Interviewer: The target is the ribosome assembly RNA-binding protein YhbY, from Bacillota.

Target sequence: MITGKQRAYLRKMAHQLEPIFQIGKEGVTDAFIDGLNKALTKREILKVHILETAMLDTRDTCNYVAERLGAEPVQAIGNKFIIYRKSDEEKYRKIELPRK

Starting minibinder: SKKEEEEARLKSLVESIRLLANNMQRRLDSGDINAELAAQFAEVLSEHISQVEKYSGRIARRALRRLRRLRRAERRLARQ

Co-folded model of the target and the binder:
């Protein structure tokens, strides 16, 4: 579990991220979770866009997706959310969190 | 196993339905819902029903009954 200080650091880093994943009318599917899992291993931090047509609450969806992935919820504002998970593969570890 | 994977996929669909239902309830409670928004909820519910219908068994049947109940409630709201 990350600290509030570490979460704030991640929010700052992620501010300019472009969302490369979307959730649409089909909702949070296993295919979406599988794709996000692979991407988190390589990138460690991702921004997700919830299409208005999905009819989902951003905070609820962020928390559920993060739980499914063993990831940390970083931010859920508007129709976008950010999650973080340290990579299991050392070659993809690029994010150094501030000390606790 | 294939059975465990299919059950996981169905459980994921059920949780997505719960997220949708929670959002609808929140909007009802706040009074932030109208006929147009209710129609959009109904459309998304139809997508979820279609996905659940691919499965059989007790969990899928229960989810379908809940979805159809929600769809009827939203159609009633859309008429107001």

Designer: All structures and binding outcomes here are computer predictions, not measurements.

Interviewer: What happens when the binder takes F41Y and H48Q?

Designer: Predicted affinity decreases sharply. In the binder's second helix, F41 rests against target M55, while H48 grazes target K25, E26 and G27. The mutant has no reliable placement, so its contacts are unknown. Tyrosine's hydroxyl might suit a greasy contact poorly, but either substitution could be responsible.

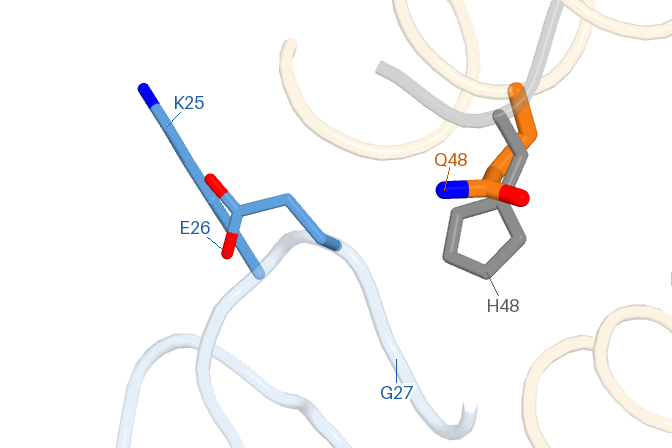
H48Q near target K25, E26 and G27, with the old side chain gray, the new one orange and target residues blue. Only one of the repeated predictions is pictured each time, with dashes for its possible hydrogen bonds; the discussion ignores those that don't recur across predictions.

Interviewer: And S12K, E15A and Q40I?

Designer: They are predicted to destabilize the complex. In the first helix, S12 hydrogen-bonds to target R68 and E15 lies against target Y64; in the second, Q40 touches target M55. The new arrangement is uncertain, though lysine might repel that arginine, and alanine offers the tyrosine little surface.

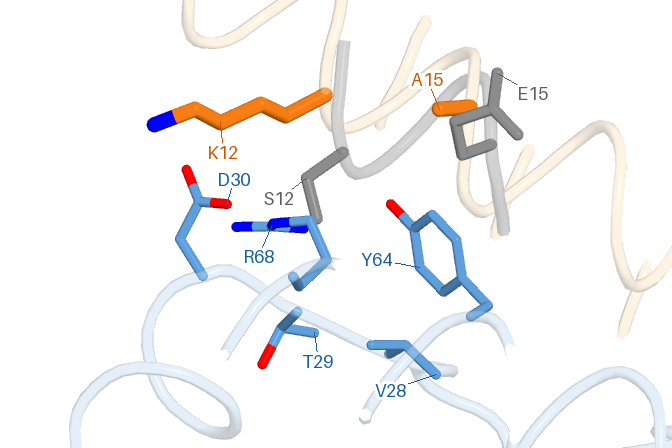
S12K and E15A beside target D30, Y64 and R68.

Interviewer: What about L19F, L20M and E43S?

Designer: A large predicted loss. The first-helix leucines meet the target, L19 at D60 and Y64, L20 at M55, while second-helix E43 forms a salt bridge with target K25. Serine cannot keep that charge pair, and phenylalanine may crowd its site, but the mutant's position is too uncertain to tell.

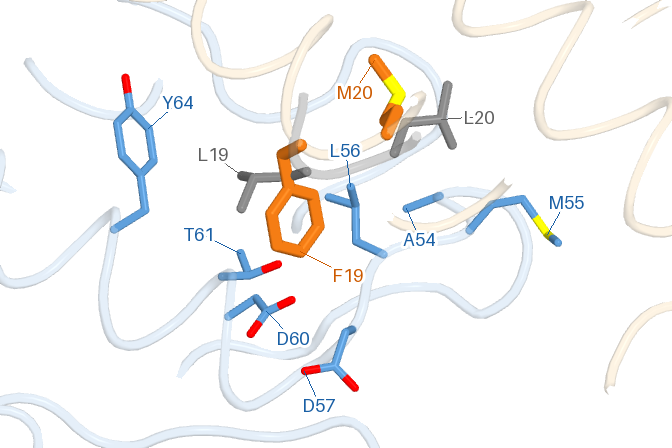
L19F and L20M, laid onto the earlier pose, near target M55, D60 and Y64.

Interviewer: How do E15L, S16D and E47R fare?

Designer: The predicted effect is strongly negative, with no trustworthy binding arrangement. Originally, E15 leans on target Y64, neighboring S16 hydrogen-bonds to the backbone of target V28, and second-helix E47 brushes target K25. Aspartate may sit badly near the target's acidic E26 and D30, and arginine could repel its lysine.

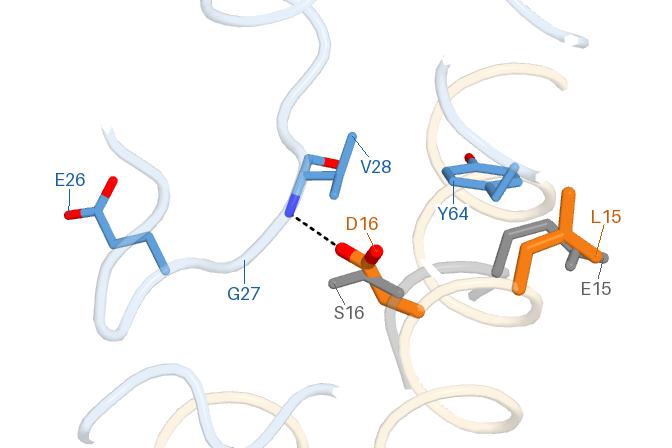
S16D and E15L with target E26, V28 and Y64.

Interviewer: Suppose the substitutions are E15D, M24G and A63L.

Designer: Predicted affinity increases, and this replaces the start as the best design so far. D15 keeps the contact with target Y64 and adds a hydrogen bond, perhaps because the shorter acid is better placed. Binder R26 stops nestling against target D57. Positions 24 and 63, in the first and third helices, have no consistent target contact, though either could contribute.

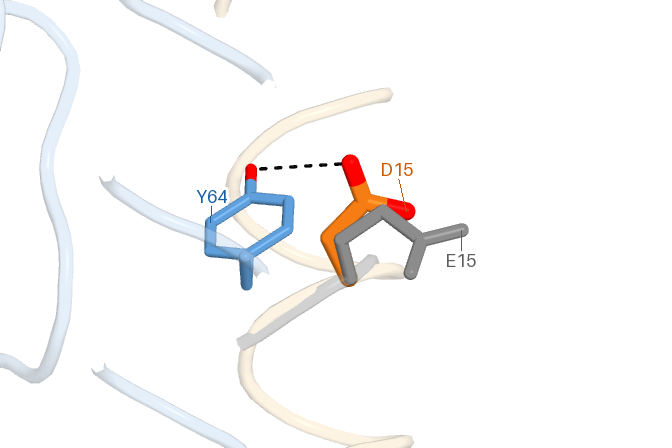
E15D beside target Y64.

Interviewer: From there, what do L19E, L37H and V44I do?

Designer: This is expected to be a much weaker binder, and it cannot be placed reliably. L19 had met target D60 and Y64; on the second helix, L37 met target M55 and V44 target K25. Glutamate may repel the aspartate, and histidine is a more polar partner for methionine, but their effects aren't separated.

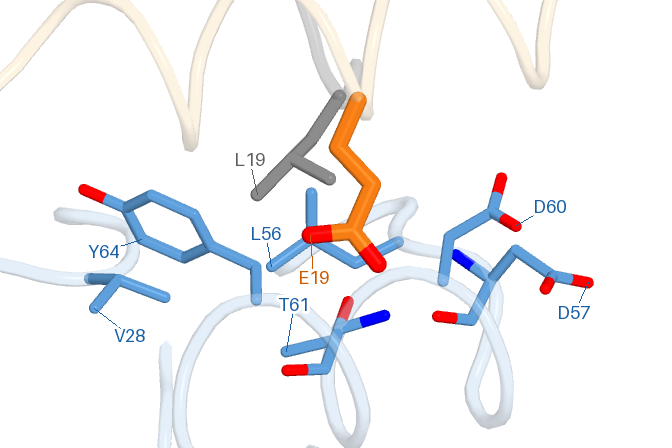
L19E, laid onto the earlier pose, near target D57, D60 and Y64.

Interviewer: And L19F and L20M with F41M?

Designer: Predicted affinity falls steeply, leaving the new contacts unresolved. These replace L19 against target D60 and Y64, and L20 and F41 against target M55. All remain hydrophobic, which suggests that shape matters as well as greasiness.

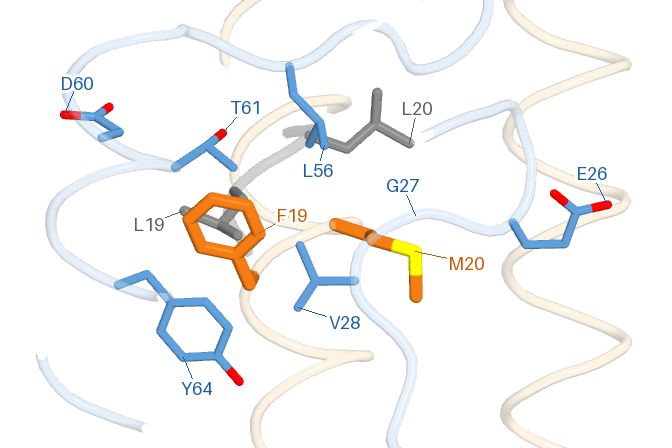
L19F and L20M near target L56, D60 and Y64.

Interviewer: What does Q40K do alone?

Designer: It is predicted to stabilize the complex, and it is carried forward. Like glutamine, lysine lies against target M55, which its long hydrocarbon stem may suit. Binder E47 also gains close contact and a salt bridge with target K25, so the benefit could be indirect.

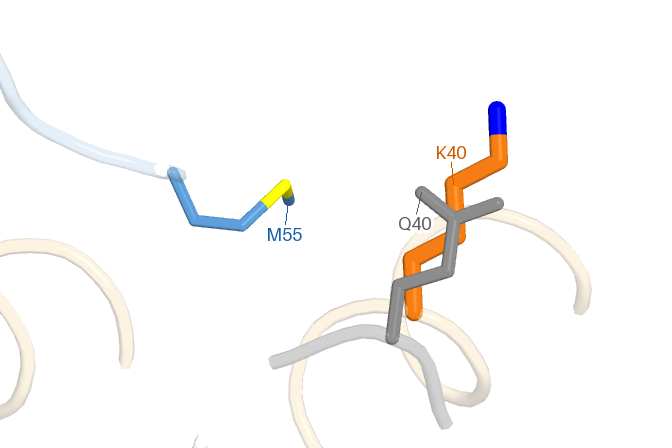
Q40K against target M55.

Interviewer: How about L20V?

Designer: Predicted affinity is essentially unchanged, so L20 stays. The smaller valine still reaches target M55. Binder L19 gains contact with target L56, while binder H48 loses a hydrogen bond to the backbone of target K25; these may offset each other.

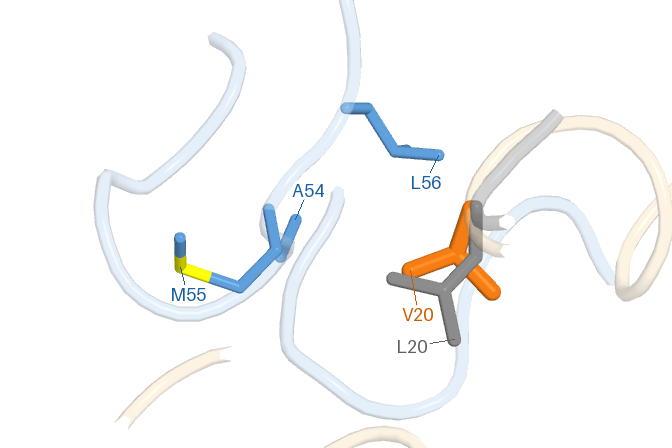
L20V beside target A54, M55 and L56.

Interviewer: What comes of G57P and R58S in the binder?

Designer: A predicted gain, giving a new best design so far. Neither third-helix position holds a target contact, before or after. Elsewhere, hydrogen bonds form from binder S12 to target R68 and binder D15 to target Y64, and binder R26 gains a salt bridge to target D57, while binder E47 loosens against target K25. Proline might stiffen the start of the helix, but that is conjecture.

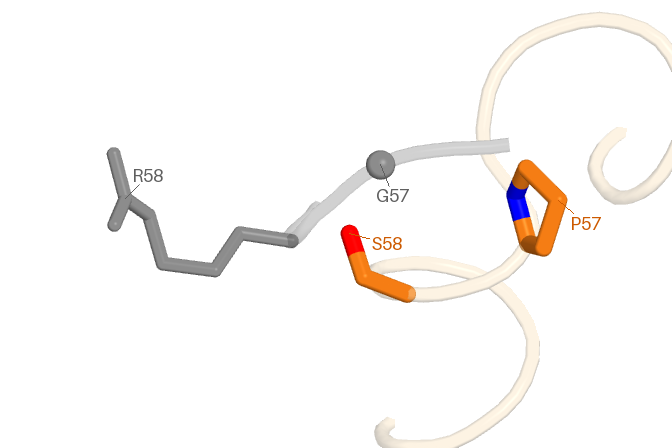
G57P and R58S, with the old binder laid onto the new pose and no target residue close enough to draw.

Interviewer: And S16A?

Designer: The predicted effect is neutral, and it isn't kept. Serine's hydrogen bond to the backbone of target V28 gives way to a faint touch from alanine, suggesting that the bond is dispensable.

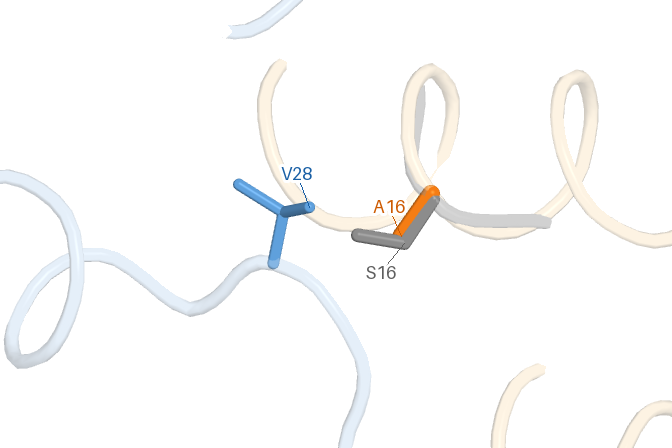
S16A beside target V28.

Interviewer: What follows from S12W, L19N and L20V?

Designer: They are predicted to destabilize the complex severely. Beforehand, S12 hydrogen-bonds to target D30 and R68, L19 contacts target D60 and Y64, and L20 contacts target M55. No dependable arrangement emerges afterward. Since L20V was tolerated earlier, bulky tryptophan and polar asparagine are the likelier causes.

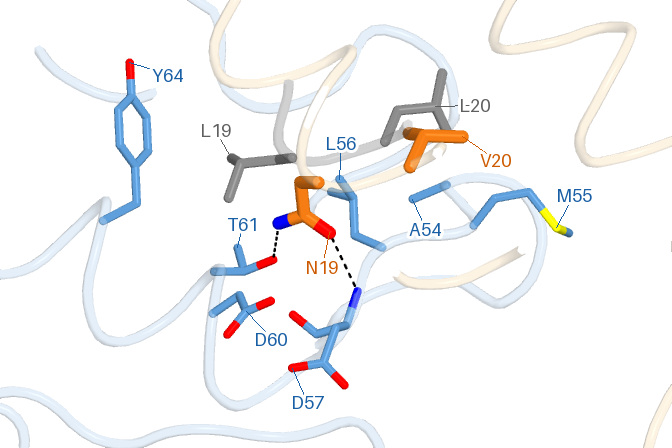
L19N and L20V near target M55, D60 and Y64.

Interviewer: What about F41N by itself?

Designer: Predicted affinity drops greatly. Asparagine still touches target M55, and binder L19 gains target L56, but binder S12 loses its hydrogen bond to target R68. A small amide probably cannot replace the ring's broad nonpolar surface against methionine, or its support of the binder's fold.

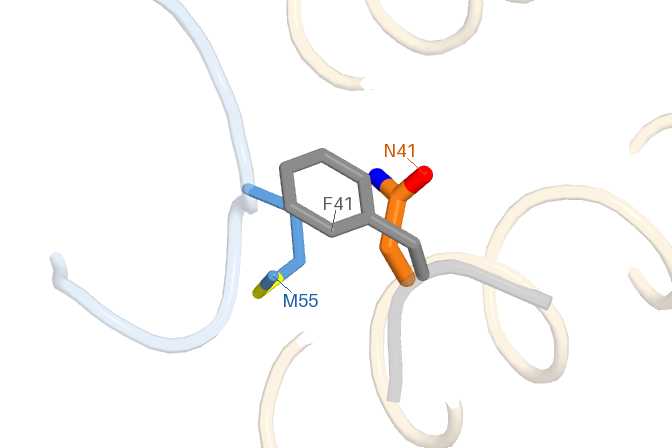
F41N against target M55.

Interviewer: And L20V on the present background?

Designer: Here the predicted effect is positive, and it is kept. Leucine pressed on target M55, whereas valine only skims target A54, M55 and L56. Binder L19 gains target L56, and binder H48 loses a hydrogen bond to the backbone of target E26. The contacts don't explain why valine helps only now, with P57 and S58 in the binder.

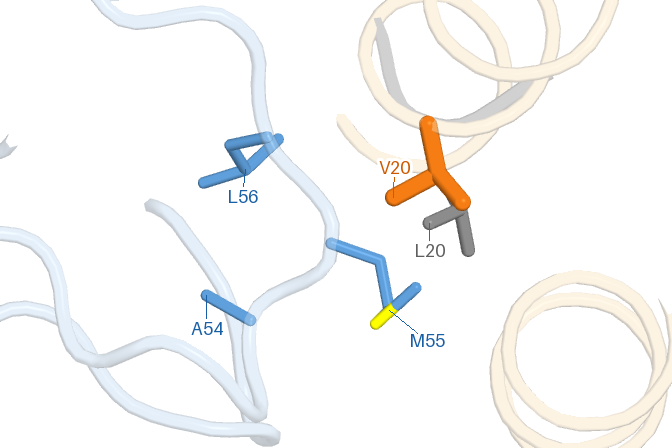
L20V with target A54, M55 and L56.

Interviewer: How do A35P, S56P and A60L turn out?

Designer: The mutant is expected to be a weaker binder. These binder positions, in the second helix, a loop and the third helix, make no lasting target contact in either form. Contacts offer no explanation, though prolines could strain the backbone.

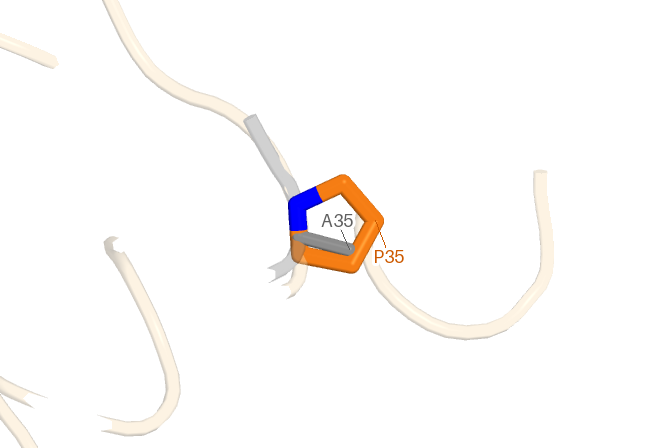
A35P, with no target residue near enough to draw.

Interviewer: What of N34T, L64P and A73I?

Designer: Predicted affinity decreases. Binder position 34 is in a loop, and 64 and 73 are in the third helix; none engages the target steadily, before or after. Proline tends to break helices, making L64P a plausible but unproven cause.

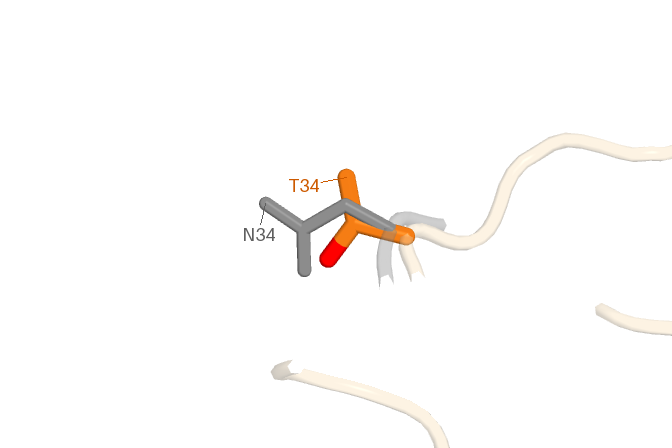
N34T, with no target residue close enough to show.

Interviewer: And N34T with S16A and I17A?

Designer: Together they bring a predicted gain and become the best design so far. Position 16 again trades its hydrogen bond to target V28 for a light touch, while first-helix position 17 and loop position 34 remain without regular target contacts. Alanine favors helices, which might help, but S16A alone was neutral earlier, and no single substitution can be credited.

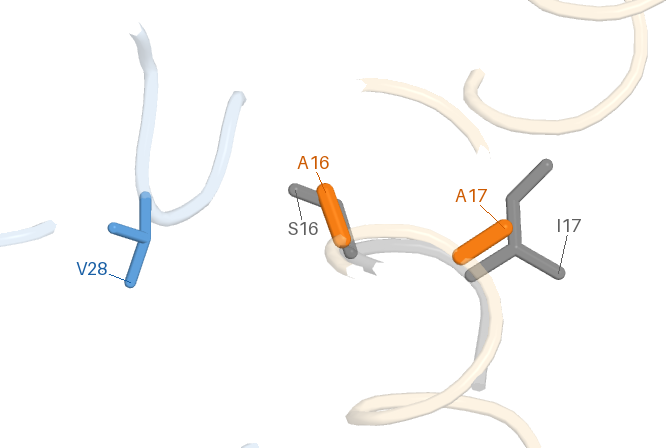
S16A and I17A near target V28.

Interviewer: What does A16E do?

Designer: It is predicted to destabilize the complex. Glutamate makes fuller contact with target V28 than alanine does, but brings a negative charge close to target D30. Repulsion probably outweighs the added contact, consistent with the earlier predicted loss in the mutant containing S16D.

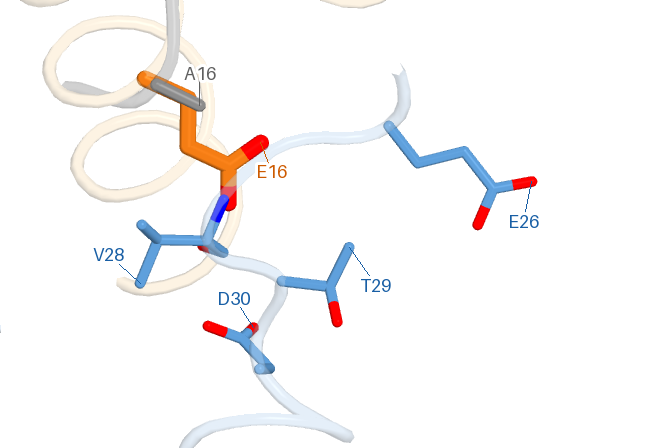
A16E near target E26, V28 and D30.

Interviewer: Which design comes out best overall?

Designer: The one carrying E15D, S16A, I17A, L20V, M24G, N34T, Q40K, G57P, R58S and A63L. It is expected to be a far stronger binder than the start, with a confidently predicted interface.

Final sequence: SKKEEEEARLKSLVDAARLVANNGQRRLDSGDITAELAAKFAEVLSEHISQVEKYSPSIARRLLRRLRRLRRAERRLARQ

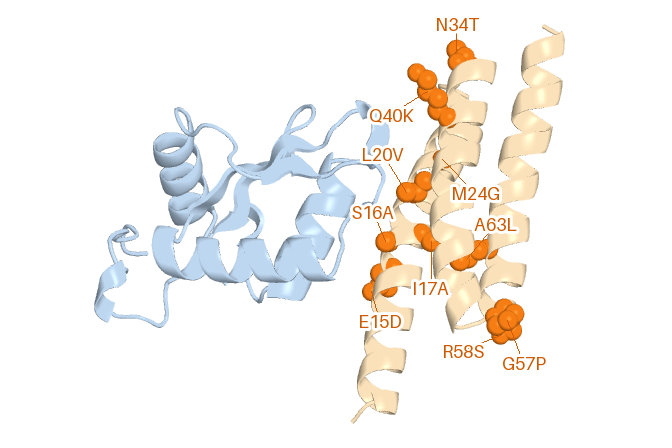
The whole final complex, with the target pale blue, the binder pale orange and side chains that differ from the start as orange spheres.

Interviewer: What does this target want from a binder?

Designer: The predictions favor nonpolar surface around target M55, supplied by binder L37, F41, V44 and the stem of K40, with the clearest evidence for F41. They also favor keeping binder L19 against target D60 and Y64, although it was only replaced alongside other residues.

Polar partners surround these contacts. Binder R9 and S12 meet target D30, and binder D15 hydrogen-bonds to target Y64. Binder N23 and H48 bond to the target backbone at M55 and K25, respectively, while binder R26 pairs with target D57 and D60.

Small, uncharged side chains suit binder position 16, and valine suffices at 20. The predictions argue against an acid at 16, a small polar residue at 41 and, more tentatively, reshaping position 19 or putting proline in the middle of a helix.